The target, a BFN domain-containing protein from Actinomycetota, poses a problem of mixed chemistry. Its site has nonpolar side chains on both strands and helices, bordered by many charged, mostly acidic, groups. A binder must cover the first kind while accommodating the second.

Target sequence: MIEMKIINVQEVLPTNVPVVILQEESGNRLLPIFIGRPEATAIGLSLANQDPPRPMTHDLLATIVELLGFKVERIEITELREKTFFADIYFRGPNGVEVVSSRPSDALAIAVRTGATIYADEGVMDQASYLAEEEDTLSETQIDDFRDFLDSVNPDDFA

The starting design is a three-helix minibinder of 85 residues: QENRFFRRIKAIIAKLERSDDDDDDDDVDEIIEIMIRYVRFLLRLLEINADQEFDEEVERAFEEAKEELRRLLRKLERIRRKRRR

Here is the predicted structure of the unmutated complex.
């Protein structure tokens, strides 16, 4: 298991489908995952330290877990099967650890709210990770560089 | 409906297509190469994996985006080939 951190959540042009980008804590591999918009919003608000006017679903989940006497210990992104990622959430309770299968997006939304550590399986990283500094890598810097490039080019300058 | 970012890409390509072949400039050729790299990057980005099956509307949007990016890539490669002679 490799410890990961969430770098950002952003929409992938031109589809506007959200992607969450994870990075190794002690390395330079990135793990991008397409996720749903509700989960992307939940992750994004927490990363920006924005409190919504009312608790969202993942806020309520974290509250219920705590109310029942459990702590979210960690999440693990365990498998990539037929282009779909799977995760497990580890809950520490009075009688030991309980494990629940989850989508990575829901598990990540819970992790940012609870401070749970994020892991990815080495096999998942071998199948789906990218190096952050290679020319063809997926990164926030490359997306920002492309945006800056497009802003620097005026189409009328070619006339 | 179309993303502003994507509209700007199309506008630049359209201007490059209308450029005179005799309007040779290393800066123009550099812009073409950069555009090709980023369009290829966007195509790779659309091939990454997900944590769910998306509905039919989202899946169609993915395929339409890939088709359009492939079309734009072919235009850029043609422009580059024409300018290189």
């Amino acid at each position: 298991m490799i410890e990961m951190k969430i770098i950002n959540v952003q929409e992938v042009l031109p589809t506007n489908v959200p992607v969450v980008i994870l990075q190794e804590e002690s390395g330079n591999r990135l793990l991008p995952i397409f996720i749903g918009r509700p989960e992307a919003t939940a992750i994004g608000l927490s990363l920006a330290n924005q409190d919504p006017p009312r608790p969202m679903t993942h806020d309520l989940l974290a509250t219920i877990v705590e109310l029942l006497g459990f702590k979210v210990e960690r999440i693990e992104i365990t498998e990539l099967r037929e282009k779909t990622f799977f995760a497990d959430i580890y809950f520490r309770g009075p009688n030991g650890v309980e494990v629940v299968s989850s989508r990575p997006s829901d598990a990540l939304a819970i992790a940012v709210r609870t401070g749970a550590t994020i892991y990815a399986d080495e096999g998942v990283m071998d199948q789906a990770s990218y190096l952050a500094e290679e020319e063809d890598t997926l990164s926030e810097t490359q997306i920002d560089d492309f945006r800056d490039f497009l802003d620097s080019v005026n189409p009328d300058d070619f006339a | 409906q179309e993303n502003r970012f994507f509209r700007r890409i199309k506008a630049i390509i359209a201007k490059l297509e209308r450029s005179d072949d005799d309007d040779d400039d290393d800066d123009v050729d550099e812009i073409i190469e950069i555009m090709i790299r980023y369009v290829r990057f966007l195509l790779r980005l659309l091939e990454i994996n997900a944590d769910q099956e998306f509905d039919e509307e989202v899946e169609r949007a993915f395929e339409e985006a890939k088709e359009e990016l492939r079309r734009l890539l072919r235009k850029l490669e043609r422009i580059r080939r024409k300018r290189r002679r």

All structures and outcomes here are computed rather than measured, and real binding may differ. Edited residues always belong to the binder, and the partners they touch belong to the target.

## Trial 1: D51E+A65R

Asp51 pairs its backbone with Phe34 and hydrogen-bonds to Ser105, while Ala65 rests on Pro14. Incorporating D51E+A65R is predicted to reduce affinity. No reliable pose emerges, so crowding by either longer side chain is only a guess.

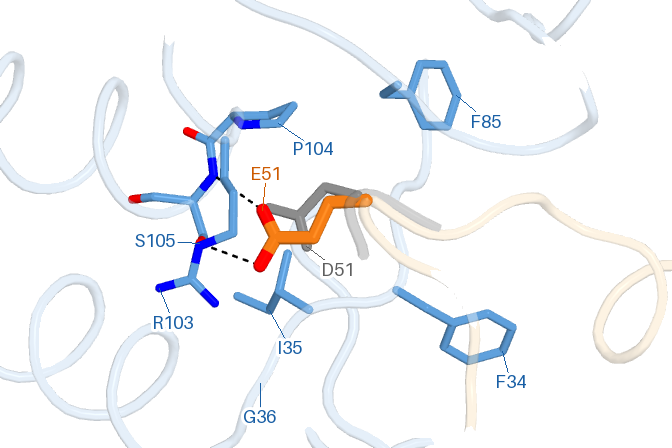
D51E near target Phe34, Arg103 and Ser105, with the old side chain gray, the new one orange and target residues blue. These views use one predicted model apiece and draw its polar contacts as dashes; the text counts only contacts that most of the models share.

## Trial 2: F5Q

Phe5, in helix 1, lies against Arg147 and Leu150. The predicted outcome of F5Q is a gain in binding, and the edit is kept. Gln5 retains both contacts and adds hydrogen bonds to Asp151 and the Arg147 backbone. An amide probably suits this polar rim better than a ring.

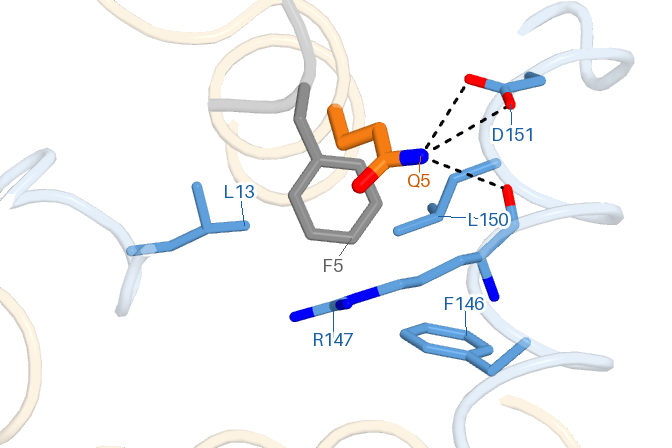
F5Q beside target Arg147, Leu150 and Asp151.

## Trial 3: L16I

Leu16, further along helix 1, meets Phe158. For L16I, the prediction is weaker binding than the best design so far. Ile16 only grazes the ring, and binder Ile12 loses target Val153. Branching nearer the backbone seems to fit this patch poorly.

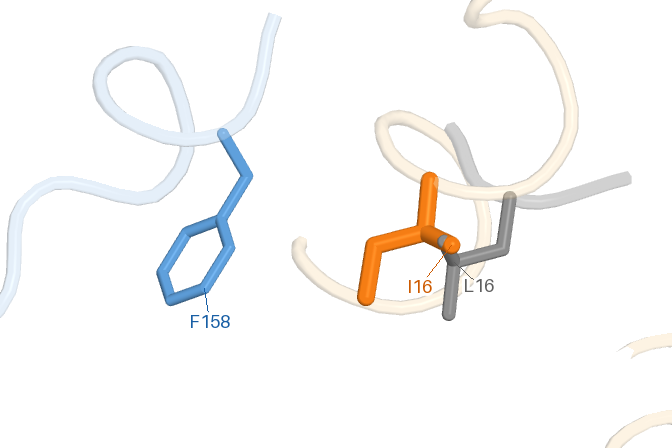
L16I beside target Phe158.

## Trial 4: V28M+A65S

Val28 in helix 2 touches Phe158, and Ala65 in helix 3 touches Pro14. Against the best design so far, V28M+A65S likely loses on predicted binding. There is no dependable pose to explain why, and neither edit can be singled out.

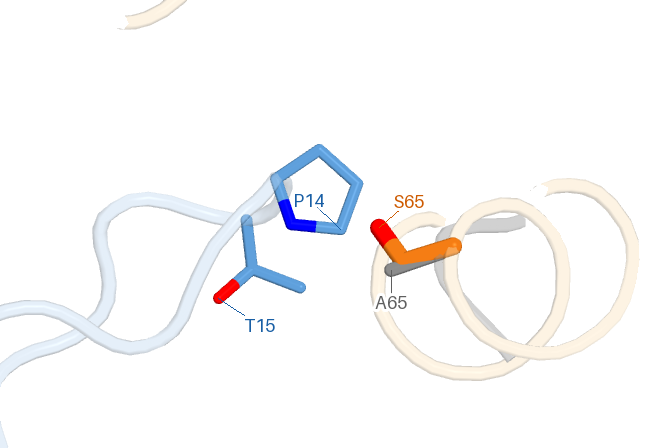
A65S near target Pro14 and Thr15.

## Trial 5: Q5R+I48V

Gln5 hydrogen-bonds to Arg147 and Asp151, while Ile48, late in helix 2, contacts Pro32. Incorporating Q5R+I48V is expected to leave affinity about the same, so neither is kept. Arg5 forms a salt bridge with Asp151 but approaches positive Arg147, effects that may cancel. Val48 touches Pro32, Ile33 and Phe34.

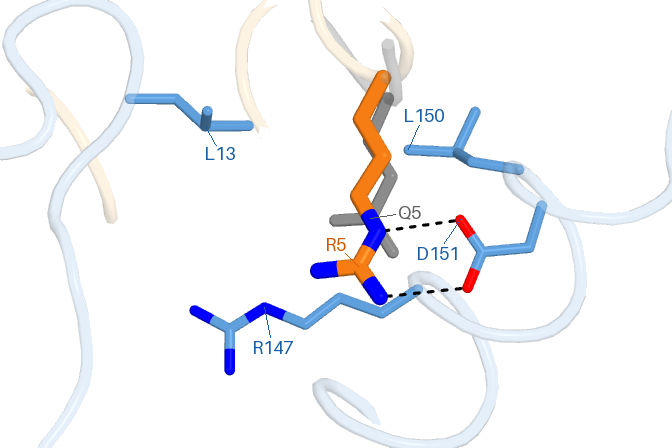
Q5R beside target Arg147 and Asp151.

## Trial 6: I48V+D51K+A61E

Ile48 touches Pro32, Asp51 bonds to Phe34 and Ser105, and Ala61 in helix 3 skims Thr15. The computed outcome of I48V+D51K+A61E is a gain in binding, and all three carry forward.

Val48 adds Ala128, and Glu61 settles against Thr15. Lys51 gives up the aspartate's partners and lies against Lys83 despite their like charges. Elsewhere, binder Leu45 gains target Tyr130. The benefit may come from this broader rearrangement, and no single edit can claim it.

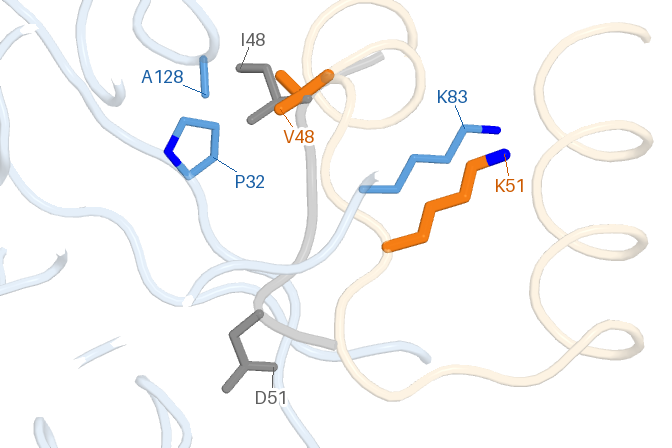
D51K and I48V near target Pro32, Lys83 and Ala128, with the old binder laid onto the new pose.

## Trial 7: K15V+F54G

Lys15 in helix 1 touches Phe158 and forms a salt bridge with Asp156. Phe54, in a loop, covers Val17, Phe34 and Ile35. For K15V+F54G, modelled binding is essentially unchanged, and the pair is dropped. Val15 touches Phe158 and Ala159, while Gly54 has no lasting partner. The bridge and ring may be dispensable, or the edits may offset each other.

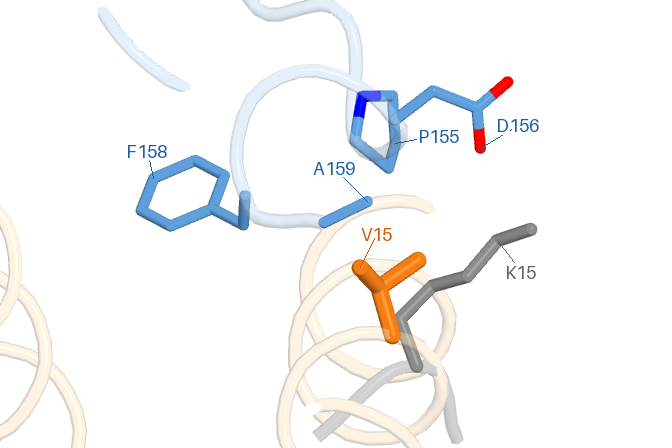
K15V near target Asp156, Phe158 and Ala159.

## Trial 8: I12L+K15V+E53A

Ile12 in helix 1 sits among Val153, Pro155 and Phe158. Lys15 pairs with Asp156, and loop residue Glu53 brushes Arg103 and Pro104. Against the best design so far, I12L+K15V+E53A likely loses on computed binding. Leu12 and Val15 reach only Phe158, and Ala53 grazes Lys83. Reduced packing at position 12 is a plausible cause, though not an isolated one.

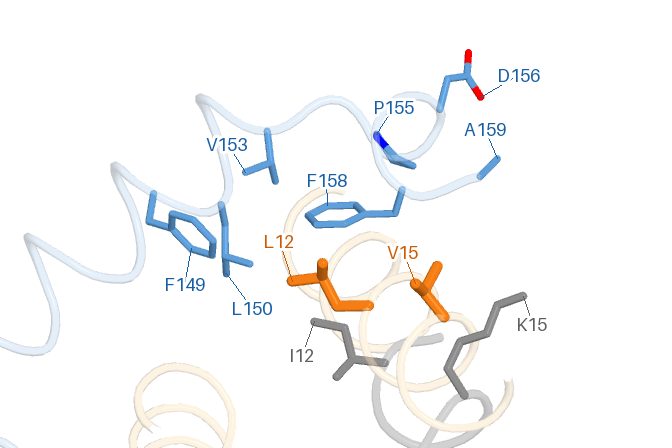
I12L and K15V near target Val153, Pro155, Asp156 and Phe158.

## Trial 9: Y38F+N49F

In helix 2, Tyr38 contacts Leu13, Leu138 and Phe146, while Asn49 scarcely reaches Lys83. Incorporating Y38F+N49F is predicted to reduce affinity. Phe38 keeps those partners, and Phe49 gains Phe34 as binder Phe54 loses it. That exchange or the missing tyrosine hydroxyl could be responsible.

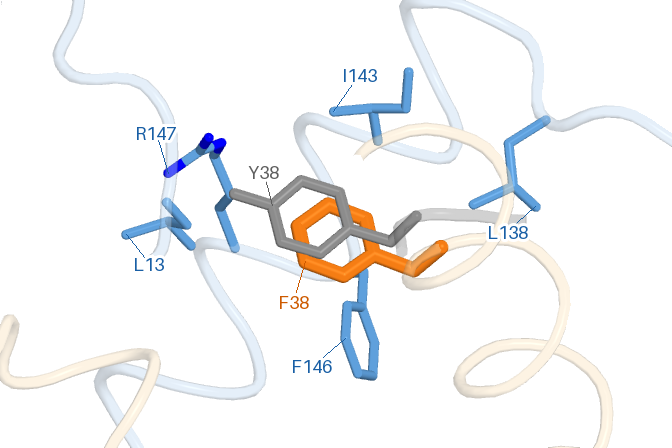
Y38F among target Leu13, Leu138 and Phe146.

## Trial 10: M35L

Met35 in helix 2 leans on Phe146. The expected outcome of M35L is a loss of binding. Leu35 still meets the ring, but binder Arg8 loses target Asp151, and binder Arg40 loses its salt bridge to target Asp136. Replacing a flexible chain with a branched one may shift the surrounding interface.

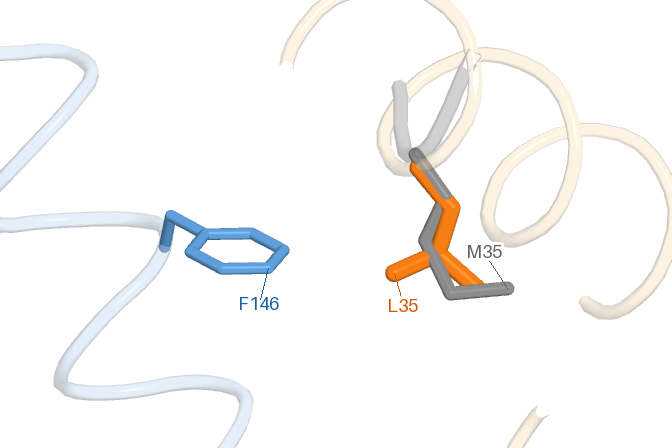
M35L beside target Phe146.

## Trial 11: A11G

Ala11 in helix 1 rests against Pro155. For A11G, the prediction is weakened binding. Gly11 hardly reaches the proline, and binder Ile12 loses target Val153. The methyl group probably matters both for packing and for steadying the helix.

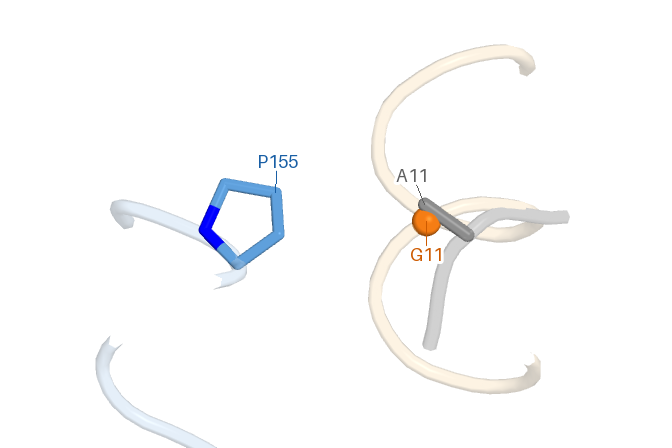
A11G beside target Pro155.

## Trial 12: I9L+L16F+F62V

Ile9 and Leu16 in helix 1 touch Leu150 and Phe158 respectively, while Phe62 in helix 3 spans Thr15, Val17 and Phe34. Against the best design so far, I9L+L16F+F62V likely loses on modelled binding. Leu9 adds Phe146 and Phe16 keeps Phe158, but Val62 retains only Phe34. Binder Val28 also loses target Phe158, so poorer packing on either patch could explain the result.

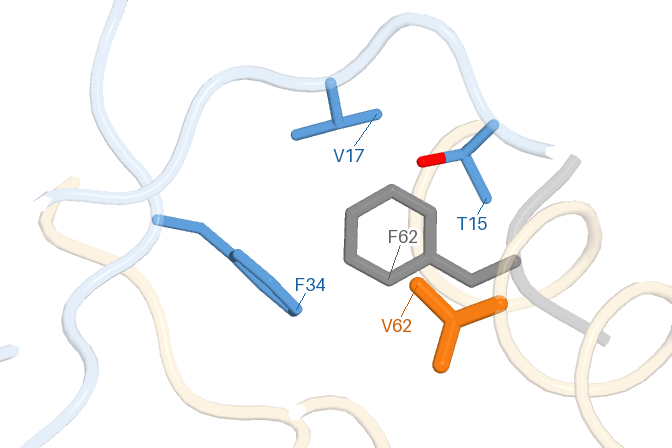
F62V near target Thr15, Val17 and Phe34.

## Trial 13: Q5N+R40E+E61L

Gln5 bonds to Arg147 and Asp151, Arg40 in helix 2 pairs with Asp136, and Glu61 touches Thr15. Incorporating Q5N+R40E+E61L is predicted to reduce affinity sharply. Without a trustworthy pose, reasons are speculative: Glu40 may repel the target's acidic stretch, and Asn5 may be too short for its partners.

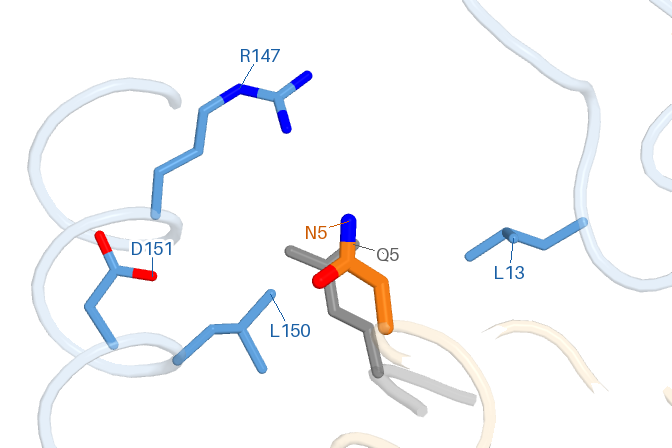
Q5N near target Arg147 and Asp151.

## Trial 14: N3D+M35K+F62H

Asn3 in helix 1 touches Leu13, Met35 meets Phe146, and Phe62 covers Thr15, Val17 and Phe34. The computed outcome of N3D+M35K+F62H is a large loss of binding. The pose is uncertain, but each edit brings charge or polarity to a largely nonpolar contact, where shedding water would probably be costly.

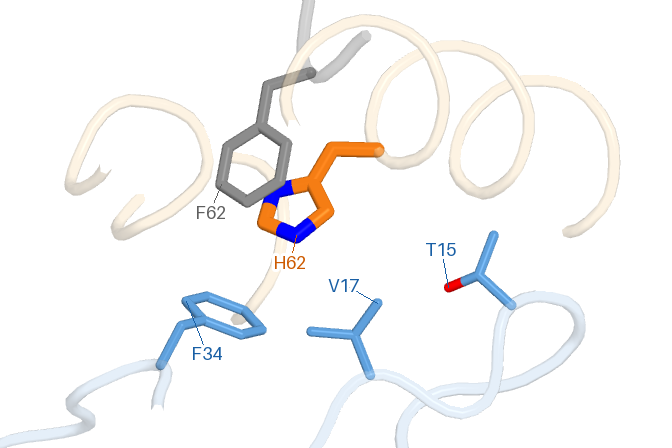
F62H near target Thr15, Val17 and Phe34.

## Trial 15: L45Y+V58N

Leu45 in helix 2 contacts Val12 and Tyr130, and Val58 in helix 3 skims Val17. For L45Y+V58N, modelled binding weakens. Tyr45 adds Ile21 and Asn58 still skims Val17, while binder Gln52 and Phe54 lose target Phe85 and Phe34 respectively. With binder Lys51 gaining partners too, the contacts give no clear explanation.

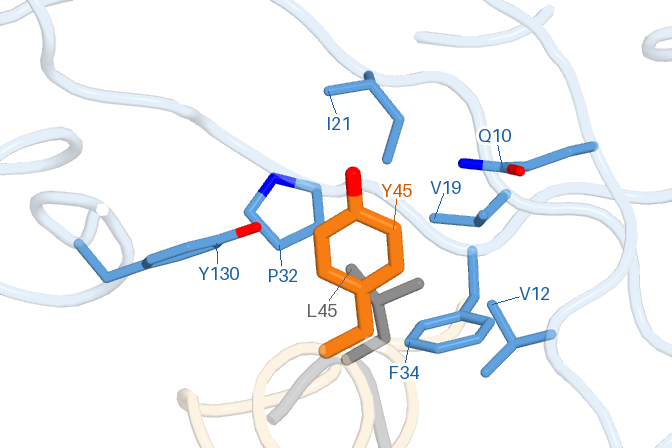
L45Y among target Val12, Ile21 and Tyr130.

## Trial 16: R37L+F54P

Arg37 in helix 2 touches Leu138 and hydrogen-bonds to the backbones of Glu135 and Thr137. Phe54 covers Val17, Phe34 and Ile35. Against the best design so far, R37L+F54P likely wins on predicted binding, and both are kept.

Leu37 lies against Asp136 and Leu138, while Pro54 merely brushes Thr84. Binder Lys51 and Gln52 now pair their backbones with target Phe85 and Phe34 respectively. Proline may shape the loop to favor these hydrogen bonds, although neither edit is tested alone.

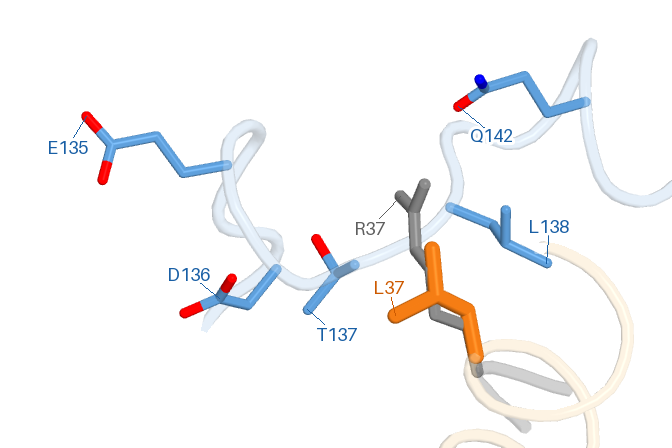
R37L near target Glu135, Asp136, Thr137 and Leu138.

## Trial 17: E2M+L46V+V48A

Glu2 in helix 1 has no stable partner, while Leu46 and Val48 in helix 2 touch Val12 and Ala128 respectively. Incorporating E2M+L46V+V48A is predicted to boost affinity, and all three are kept.

Met2 remains unengaged, Val46 grazes Val12, and Ala48 lightly meets Pro32, Phe34 and Tyr130. Binder Asn3 regains a hydrogen bond to target Asn16. Smaller side chains may let the helix settle differently, but the local contacts do not explain the gain.

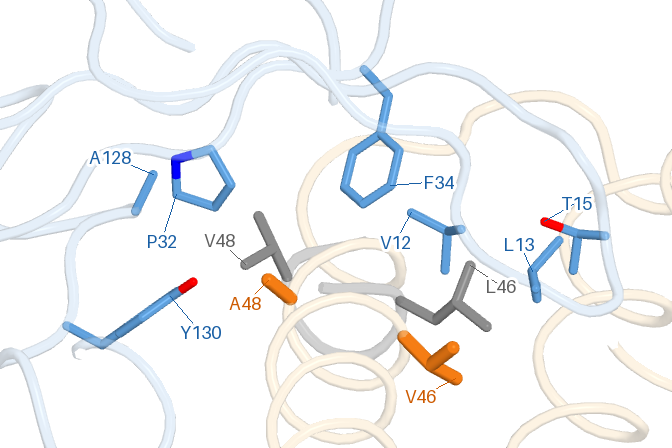
L46V and V48A near target Val12, Pro32, Phe34 and Ala128.

## What the predictions favor

The best design overall comes from trial 17 and is predicted to bind far better than the start. It carries E2M+F5Q+R37L+L46V+I48A+D51K+F54P+A61E.

Final sequence: QMNRQFRRIKAIIAKLERSDDDDDDDDVDEIIEIMILYVRFLLRLVEANAKQEPDEEVEREFEEAKEELRRLLRKLERIRRKRRR

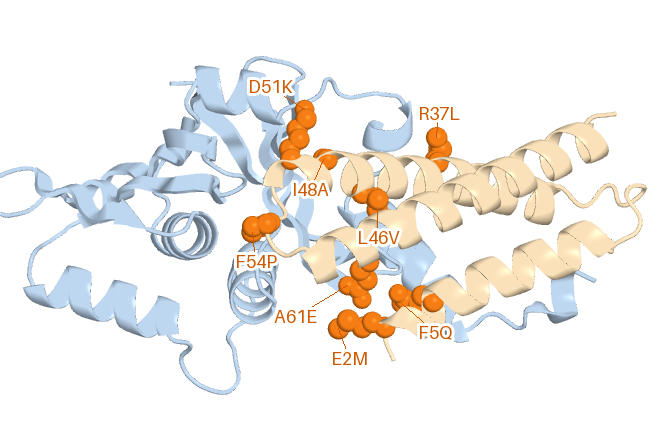
The final complex, with the target pale blue, the binder pale orange and side chains that differ from the start as orange spheres.

The predictions favor closely fitted nonpolar side chains on two patches. On the target's helical end, from Phe146 to Phe158, these are binder Ile9, Ala11, Ile12, Leu16, Val28, Ile31, Met35 and Tyr38. On the target's strands and their adjoining loop, they are binder Phe6, Phe41, Leu42, Leu45, Phe62 and Ala65.

At the rim, the favored side chains are long and polar: binder Gln5 and Arg8 hydrogen-bond around target Asp151, and binder Arg40 and Arg44 complement target Glu134 to Asp136. Small residues at binder positions 46 and 48, leucine at 37 and proline at 54 are also favored, though only as parts of combinations.

The predictions argue against glycine at binder position 11, and against even the conservative swaps L16I and M35L. Less certainly, since the edits come in groups, they argue against placing an acid opposite the target's acidic stretch or polar groups on its nonpolar patches.